Client: My target is a bacterial transaldolase, possibly one domain of it, and the site is a largely helical, highly charged surface. The binder is an antibody Fv.

Target: MKFFIDTANIEQIKEAKDLGILAGVTTNPSLVAKEGVDFHDRLREITSVVTEDSVSAEVIALDAEGMIKEGKELAAIAPNITVKVPMTTEA

Starting design: VH: EVQLVESGGGLVQPGGSLRLSCATSGYTFTDYIIHWMRQAPGKGLEWVAGINSKTGKKSHNQRFMDRFTISVDKSTSTAYMQMNSLRAEDTAVYYCARNFFGGPPYSSSAFDVWGQGTLVTVSS VL: DIQMTQSPSSLSASVGDRVTITCRASQDVVYRLNWYQQKPGKAPKLLIYYADYLESGVPSRFSGSGSGTDYTLTISSLQPEDFATYYCQQKWDYPYTFGQGTKVEIK

Predicted complex (target, then binder):
């Protein structure tokens, strides 16, 4: 049985991969902020460890143009990134 | 008021050493990366290194990493750069700047506040 | 290393002119492109971040645009306080690099 894990902790991700239980990773700016690291940098670290399984990353820009730019940036980091867009646009 | 103040610059002979300080105030030190840039007289800007003030994680421009080392002291909200084996081409104004790291990509993409710089002159 | 090339290296302009400065990266920097202003004897000041976001307190006559490898800083109506050197900077990948600068002078 394999799991999606909701984290930005690189050591937890490495452990789950090493145990063979990792189906994918979900992360977001809030989880990354708890780790005390930059979102862009941490996402690069995560995708260097999780190269084949899905990595889902959430954008949090407040308008549609910003969400598109964020999404393109995140998708450009690695081919296995799935960008999650919140239902709130332009506030 | 957010402030970064560099100090420790001065005149030094080739082969000498200096330690630069970046004293910070007016914000939460551990929410930011501190970066060091330099600017030779009449020239452009060059990124030297950065350090995450919370975790101590460092990033270096490989051109300098054998001679320049960086550190932070959380208790004094101060960053340091130790420069060794200085050469004439290291003559420059050295700046520190902060870079937010706890948010979405757009909020962490830039160096938003800089210090005034400290001049390092390497000359016989 | 990602090379950042600004054009022009210098320009002369009059108050009220529209000024355009371009920055070309040697590879895609995916909107992680910033613009700084520097006056003589002063530290750089952030103007534009993430390609086109205006930094707080920066006049709205400044704007950024672009994507991929090509980015532009525009000053819609040049003011006396805008005579300075402007730098683009990428923060996509290490080492972070700056353009060589564009000096804007009074004609």
């Amino acid at each position: 049985m394999k799991f999606f894990i909701d984290t930005a902790n690189i050591e937890q991700i490495k452990e789950a991969k090493d145990l063979g239980i990792l189906a994918g990773v979900t992360t977001n700016p809030s989880l990354v902020a708890k780790e005390g690291v930059d979102f862009h940098d941490r996402l690069r670290e995560i995708t260097s460890v999780v190269t084949e399984d899905s990595v889902s990353a959430e954008v949090i820009a407040l308008d549609a143009e910003g969400m598109i730019k964020e999404g393109k940036e995140l998708a450009a980091i690695a081919p296995n990134i799935t960008v999650k867009v919140p239902m709130t646009t332009e506030a | 008021e957010v402030q970064l103040v560099e100090s420790g610059g001065g005149l030094v002979q080739p082969g000498g050493s200096l330690r630069l300080s970046c004293a910070t105030s007016g914000y939460t030190f551990t929410d930011y990366i501190i970066h060091w840039m330099r600017q030779a007289p009449g020239k452009g800007l060059e990124w030297v290194a950065g350090i995450n003030s919370k975790t101590g994680k460092k990033s270096h421009n490989q051109r300098f990493m054998d001679r320049f080392t960086i550190s932070v002291d959380k208790s004094t909200s101060t960053a340091y750069m130790q420069m060794n084996s200085l050469r004439a081409e290291d003559t420059a104004v050295y700046y520190c700047a902060r870079n937010f790291f706890g948010g979405p990509p757009y909020s962490s993409s830039a160096f938003d506040v800089w210090g005034q710089g400290t001049l390092v002159t390497v000359s016989s | 290393d990602i090379q950042m090339t600004q054009s022009p290296s210098s320009l002369s302009a009059s108050v009220g002119d529209r000024v355009t400065i371009t920055c070309r990266a040697s590879q895609d920097v995916v909107y992680r492109l910033n613009w700084y202003q520097q006056k003589p004897g002063k530290a750089p000041k952030l103007l534009i971040y993430y390609a086109d976001y205006l930094e707080s307190g920066v006049p709205s006559r400044f704007s950024g645009s672009g994507s991929g490898t090509d980015y532009t800083l525009t000053i819609s109506s040049l003011q006396p306080e805008d005579f300075a050197t402007y730098y683009c900077q990428q923060k996509w990948d290490y080492p972070y690099t700056f353009g060589q600068g564009t000096k804007v002078e009074i004609k």

Consultant: These structures and binding effects are model predictions, so experiments might disagree. Numbering is sequential along each chain. Binder residues carry HC (heavy chain) or LC (light chain); all others are the target's.

Client: The first trial is HC N52S/Y106I/S107R. HC Asn52 hydrogen-bonds to the Gly36 backbone, HC Tyr106 touches Glu70, and HC Ser107 has no steady partner. This would impair recognition. True?

Consultant: Not true; predicted recognition improves greatly, making this the parent for subsequent trials. HC Ser52 keeps the bond, HC Ile106 adds Gly66 contact and a backbone hydrogen bond with Glu70, and HC Arg107 stays free. HC Lys54 and HC Thr55 gain bonds to the target backbone. Smaller side chains may allow a closer fit, though no substitution is isolated.

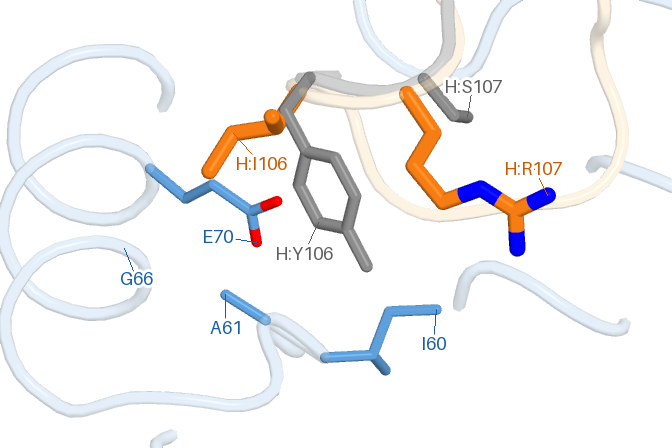
HC Y106I/S107R near Gly66 and Glu70, with old side chains gray, new ones orange and target residues blue. Throughout, dashed lines are the polar contacts of just the one model drawn; a bond that most other predictions lack is treated as absent in the text.

Client: HC Phe101 covers Ala33, Gly36 and Val37, HC Pro104 meets Ile60, and LC Tyr31 lies against Lys69 and Lys72. What happens to affinity with HC F101L/P104V and LC Y31D?

Consultant: Predicted affinity falls sharply. No reliable binding arrangement emerges, so lost aromatic packing is only a possible cause.

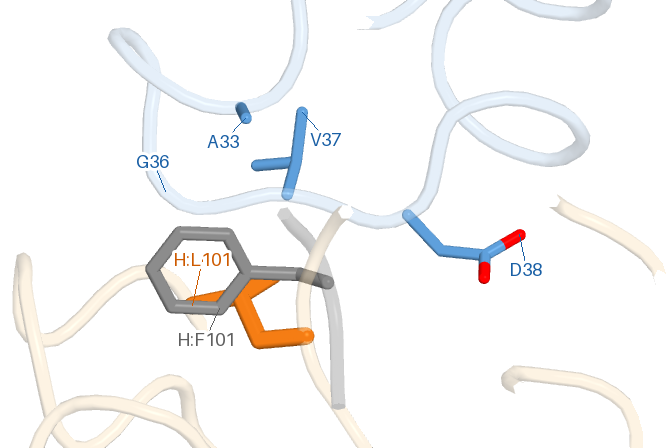
HC F101L near Ala33, Gly36 and Val37.

Client: HC S52N/F101G with LC R32P changes residues touching Gly36, plus an arginine bridging to Asp38 and Glu73. Is the interaction likely to be reinforced?

Consultant: No, it is predicted to be severely undermined, with no dependable placement. Glycine and proline remove a ring and a charge, and may distort their loops.

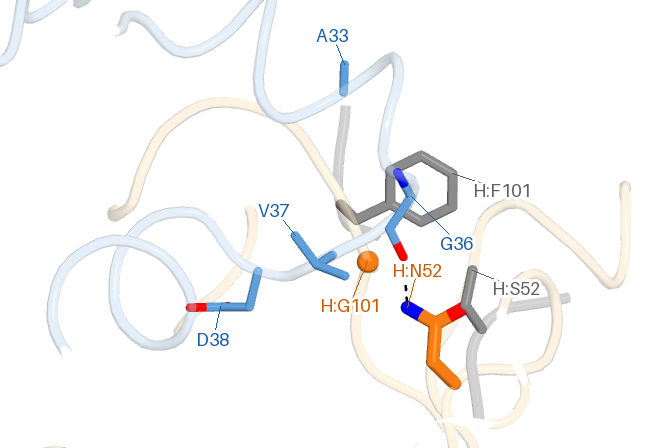
HC S52N/F101G near Gly36 and Val37.

Client: HC Ser52 bonds to Gly36, HC Lys57 pairs with Glu45 near Arg42, and LC Tyr94 bonds to Asp41. What happens to binding with HC S52R/K57F and LC Y94G?

Consultant: Modelled binding deteriorates greatly, leaving the contacts uncertain. Arginine may be too bulky beside Gly36.

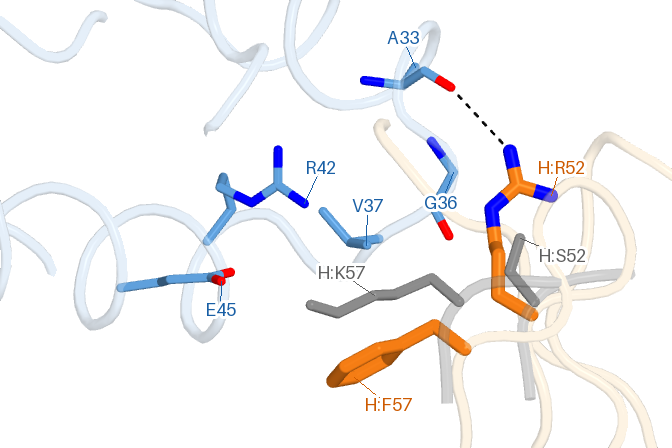
HC S52R/K57F near Gly36, Arg42 and Glu45.

Client: HC K57E/I106N with LC R32Q/W92A alters partners of Glu45, Glu70 and Glu73, plus a tryptophan spanning His40, Arg44, Ala76 and Ile77. Recognition would suffer. True?

Consultant: True, predicted recognition suffers badly. HC Glu57 pairs with Arg42, but HC Asn106 disengages, LC Gln32 forms no salt bridges, and LC Ala92 keeps only a backbone bond with Arg44. Lost packing and charge pairing probably both matter.

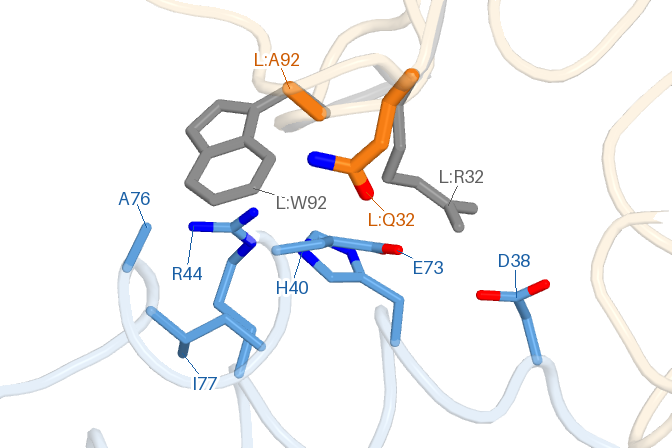
LC R32Q/W92A near His40, Arg44 and Glu73.

Client: LC Tyr31 rests on Lys69 and Lys72, LC Tyr53 grazes Asp63, and LC Asp93 pairs with Arg44. How does affinity respond to LC Y31N/Y53N/D93N?

Consultant: Computed affinity falls steeply. The lysine packing and Arg44 salt bridge vanish, and the HC third loop loosens. Asparagine probably cannot replace a ring lying along the lysines' hydrocarbon stems.

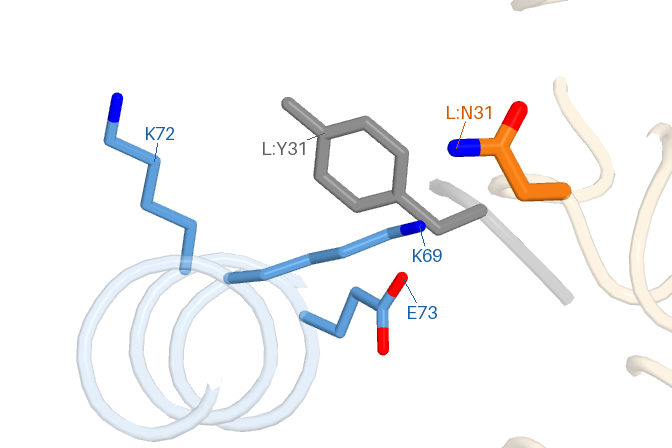
LC Y31N near Lys69 and Lys72.

Client: HC Pro105 touches Phe39 and Glu70, HC Ser108 and LC Arg32 engage Asp38, and LC Tyr53 is peripheral. Would HC P105E/S108D with LC R32N/Y53L reinforce the interaction?

Consultant: No, a large weakening is predicted. HC Glu105 merely brushes Ile60, HC Asp108 and LC Leu53 lack partners, and LC Asn32 only hydrogen-bonds to Glu73. This acidic patch plausibly repels added carboxylates.

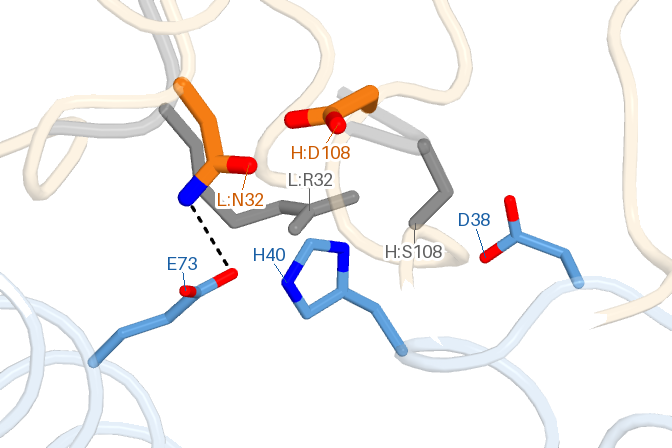
HC S108D and LC R32N near Asp38 and Glu73.

Client: HC Phe101 covers Val37, HC Ile106 holds Glu70, and LC Tyr50 lies against Lys69 and Glu73. What happens to binding with HC F101Y/I106L and LC Y50K?

Consultant: Expected binding deteriorates markedly. HC Tyr101 preserves its contacts, but HC Leu106 leaves Glu70, and LC Lys50 trades packing for a Glu73 salt bridge. Shape may matter more here than an extra charge pair.

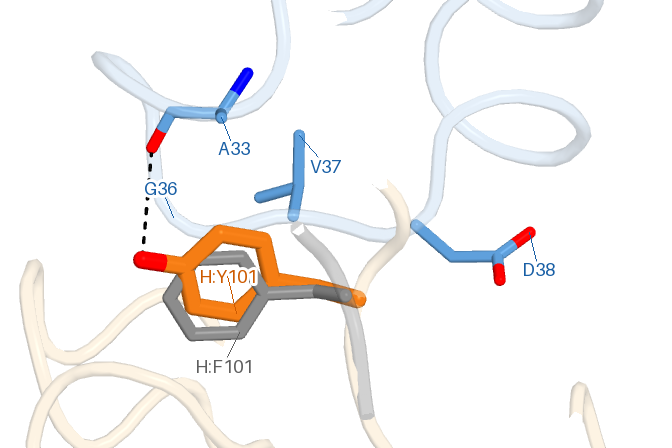
HC F101Y near Ala33, Gly36 and Val37.

Client: HC Lys57 pairs with Glu45, LC Val30 touches Glu73 and Ala76, and LC Lys91 pairs with Asp38. HC K57F with LC V30M/K91N would impair recognition. True?

Consultant: True, predicted recognition is impaired. HC Phe57 rests on Val37 and Glu45, and LC Met30 adds Lys72, but both salt bridges go and HC Ile106 releases Glu70. Those losses apparently outweigh the added packing.

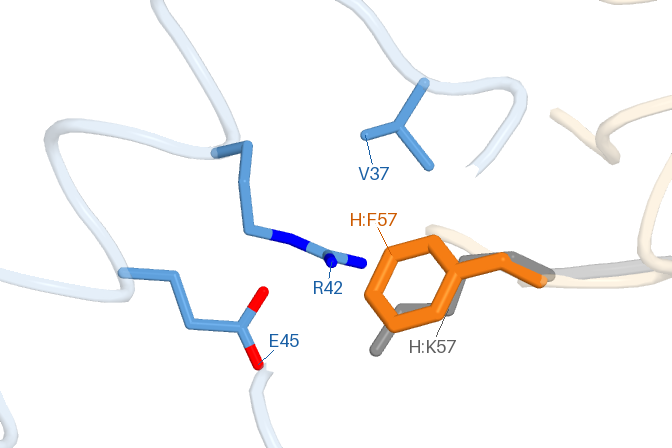
HC K57F near Val37 and Glu45.

Client: HC K57Y with LC Y50H/W92L replaces the Glu45 partner and the rings over Lys69 and His40. What happens to affinity?

Consultant: Modelled affinity falls. HC Tyr57 hydrogen-bonds to Glu45 and LC His50 retains the tyrosine's contacts, but LC Leu92 loses packing against Arg44, Ala76 and Ile77, a plausible cause.

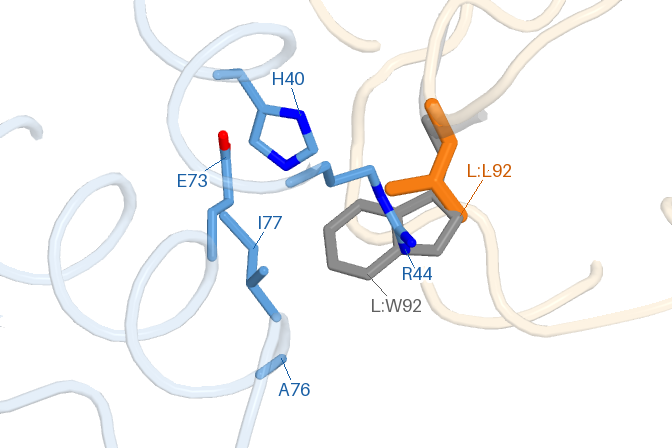
LC W92L near His40, Arg44 and Ile77.

Client: HC P104S with LC R32F/Y53L/Y96F changes, respectively, partners of Ile60, Glu73, Asp63 (faintly) and Asp41. Is reinforcement likely?

Consultant: No, the computed interaction is far weaker, without a trustworthy docking geometry. The phenylalanines lack the charge and hydroxyl that suited the target's acids, which may contribute.

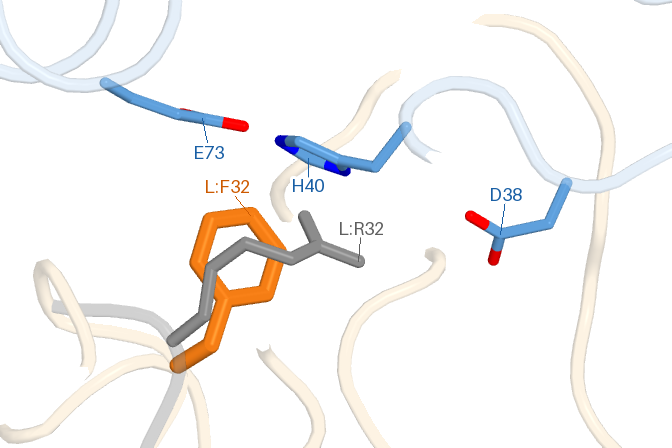
LC R32F near Asp38, His40 and Glu73.

Client: HC Lys57 pairs with Glu45, HC Gly102 skims Ala33, and LC Asp93 pairs with Arg44. How does binding fare with HC K57A/G102K and LC D93V?

Consultant: Predicted binding stays about level, so the parent stands. HC Ala57 grazes Val37, HC Lys102 skims Ala33, and LC Val93 still touches Arg44. Both salt bridges appear dispensable, though new packing nearby may compensate.

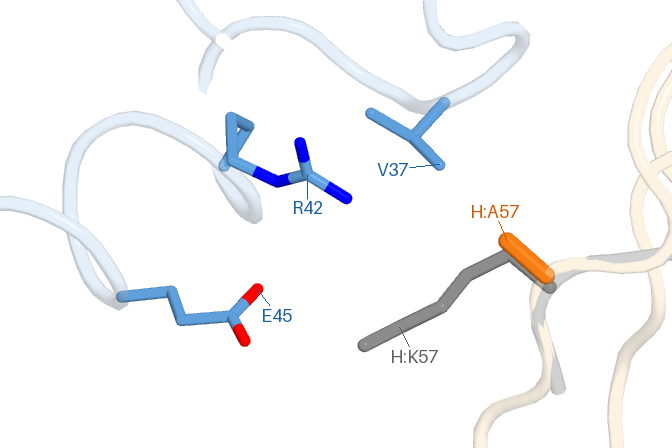
HC K57A near Val37, Arg42 and Glu45.

Client: HC K57E/A110G with LC R32K/D93E changes the Glu45 partner, a noncontacting alanine, the bridge to Asp38 and Glu73, and the Arg44 partner. This would impair recognition. True?

Consultant: Not true; predicted recognition improves, and this becomes the parent. HC Glu57 pairs with Arg42 despite nearby Glu45, LC Lys32 keeps the Glu73 bridge, and LC Glu93 touches Arg44. HC Gly110 contacts nothing, but HC Pro105 reaches Glu73 and HC Arg107 reaches Leu62. That loop may settle better, though credit belongs to the combination.

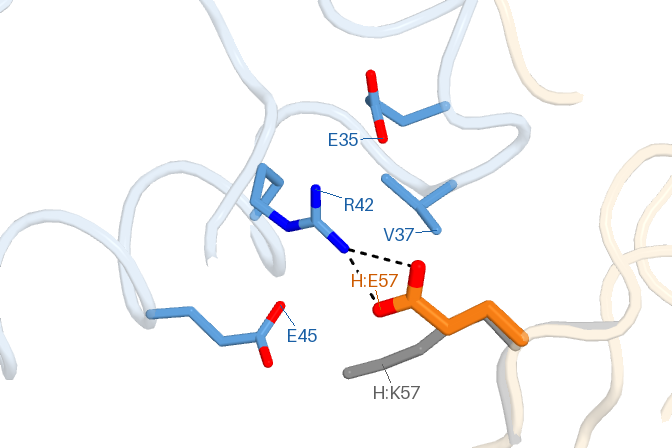
HC K57E near Arg42 and Glu45.

Client: HC Ser52 bonds to Gly36, LC Val30 touches Lys72 and Glu73, and LC Tyr96 bonds to Asp41. What happens to affinity with HC S52T and LC V30Y/Y96N?

Consultant: Expected affinity drops sharply. HC Thr52 scarcely meets Gly36 and neighboring backbone bonds disappear, LC Tyr30 exchanges Lys72 for Ala76, and LC Asn96 loses Asp41. Even an added methyl may crowd the Gly36 loop.

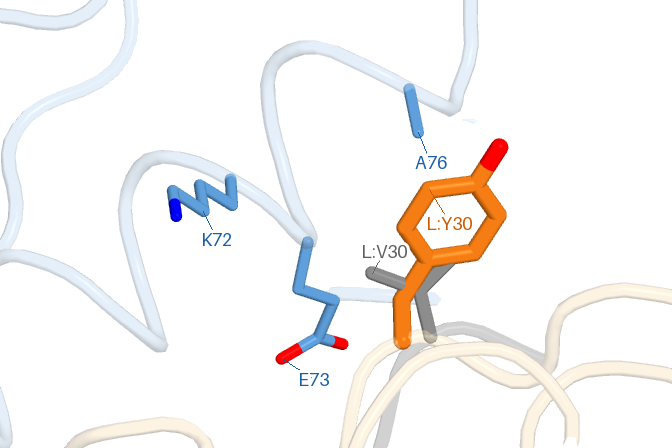
LC V30Y near Lys72, Glu73 and Ala76.

Client: HC Pro105 touches Phe39, Glu70 and Glu73, LC Tyr53 grazes Asp63, and LC Tyr96 bonds to Asp41. Would HC P105L with LC Y53R/Y96F reinforce the interaction?

Consultant: No, it is predicted to weaken. HC Leu105 adds His40 and Leu74, and LC Arg53 pairs with Asp63 and Glu65. However, that arginine sits near Lys69, and LC Phe96 cannot hydrogen-bond to Asp41, which may outweigh the gains.

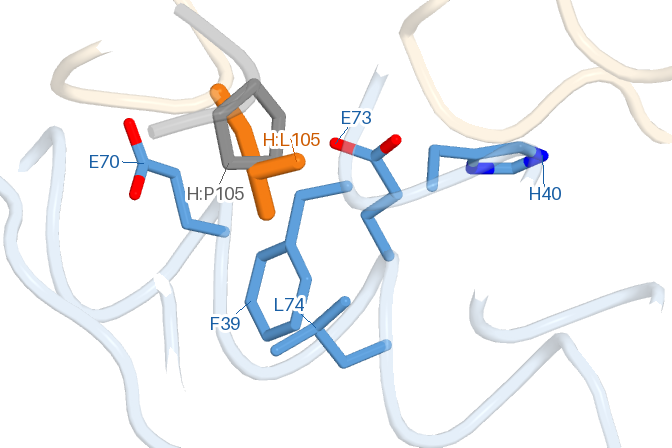
HC P105L near Phe39, His40 and Leu74.

Client: HC S52M/F101Y/R107S with LC K91E alters partners of Gly36, Val37, Leu62 and Asp38. What happens to binding?

Consultant: Computed binding deteriorates greatly. HC Ser107 gains His40 and Glu73, and HC Tyr101 shifts toward Asp38, but HC Met52 loses its bond, as do its neighbors, and LC Glu91 disengages. Crowding and charge reversal are plausible causes.

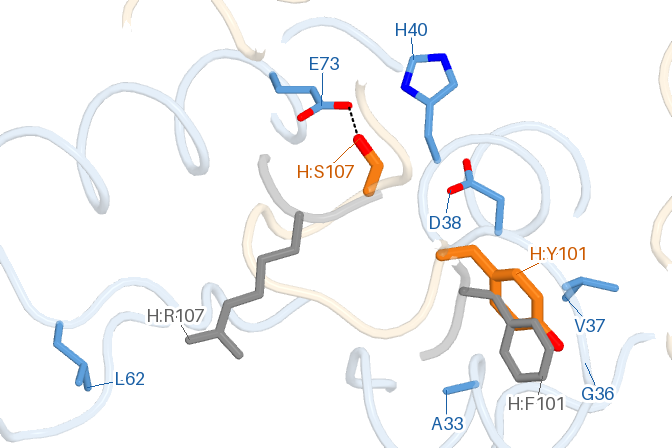
HC F101Y/R107S near Val37, Leu62 and Glu73.

Client: HC S52M with LC Y31F/Y50W/Y94F replaces the serine on Gly36 and tyrosines on Lys72, Glu73 and Asp41. Recognition would be impaired. True?

Consultant: True, severely so in the prediction. No credible complex forms to explain it, although extra bulk and missing hydroxyls are candidates.

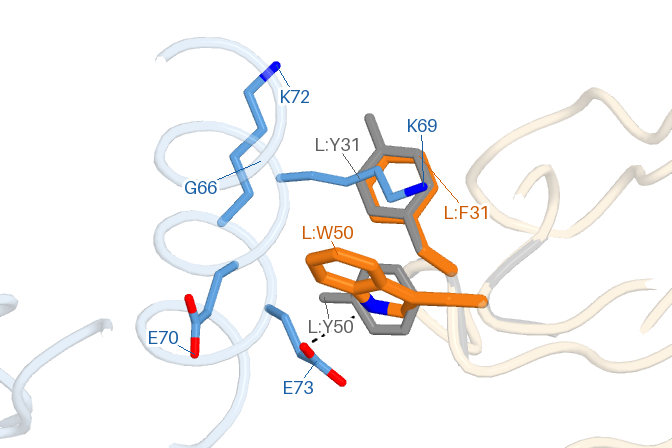
LC Y31F/Y50W near Lys69, Lys72 and Glu73.

Client: HC Gly102 skims Ala33, LC Tyr50 and LC Asp52 engage Lys69, and LC Lys91 pairs with Asp38. What happens to affinity with HC G102F and LC Y50L/D52E/K91N?

Consultant: Predicted affinity falls steeply, and the binder's position is unresolved. Removing polar partners of Glu73 and Asp38 may contribute.

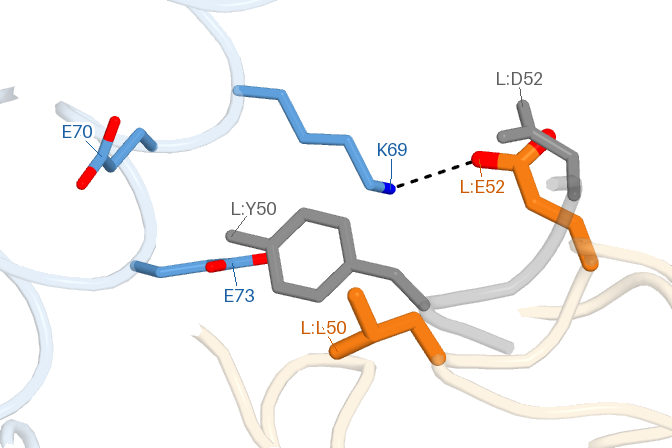
LC Y50L/D52E near Lys69 and Glu73.

Client: Which design is best overall?

Consultant: The one carrying HC N52S/K57E/Y106I/S107R/A110G and LC R32K/D93E, predicted to bind far better than the start.

Final design: VH: EVQLVESGGGLVQPGGSLRLSCATSGYTFTDYIIHWMRQAPGKGLEWVAGISSKTGEKSHNQRFMDRFTISVDKSTSTAYMQMNSLRAEDTAVYYCARNFFGGPPIRSSGFDVWGQGTLVTVSS VL: DIQMTQSPSSLSASVGDRVTITCRASQDVVYKLNWYQQKPGKAPKLLIYYADYLESGVPSRFSGSGSGTDYTLTISSLQPEDFATYYCQQKWEYPYTFGQGTKVEIK

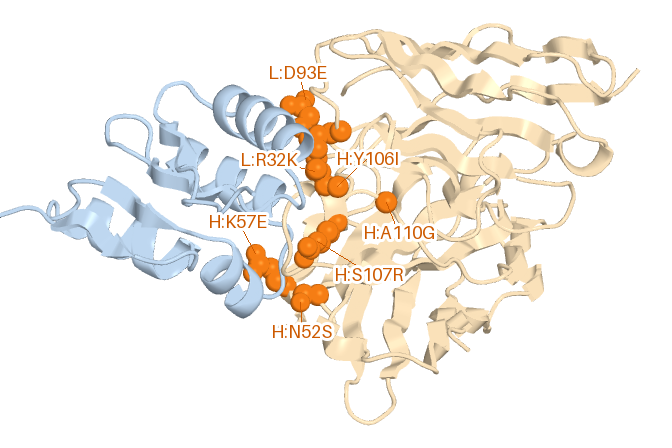
The final complex, with the target pale blue, the binder pale orange and substituted side chains as orange spheres.

Client: What does this target want from a binder?

Consultant: Substitutions come in groups, so individual preferences are inferences. Around Gly36, the predictions favor small HC Ser52, with HC Lys54 and HC Thr55 bonding to the target backbone and HC Phe101 packing alongside. They favor HC Pro105 and HC Ile106 against Glu70, LC Tyr31 and LC Tyr50 along Lys69, and broad LC Trp92 spanning His40 and Ile77.

For the target's acids, they favor positive LC Lys32 at Glu73 and LC Lys91 at Asp38, with the hydroxyls of LC Tyr94 and LC Tyr96 at Asp41. HC position 57 and LC position 93 appear more tolerant. The predictions disfavor enlarging HC Ser52, shrinking the central rings, or placing negative charge beside Asp38, even when new contacts appear elsewhere.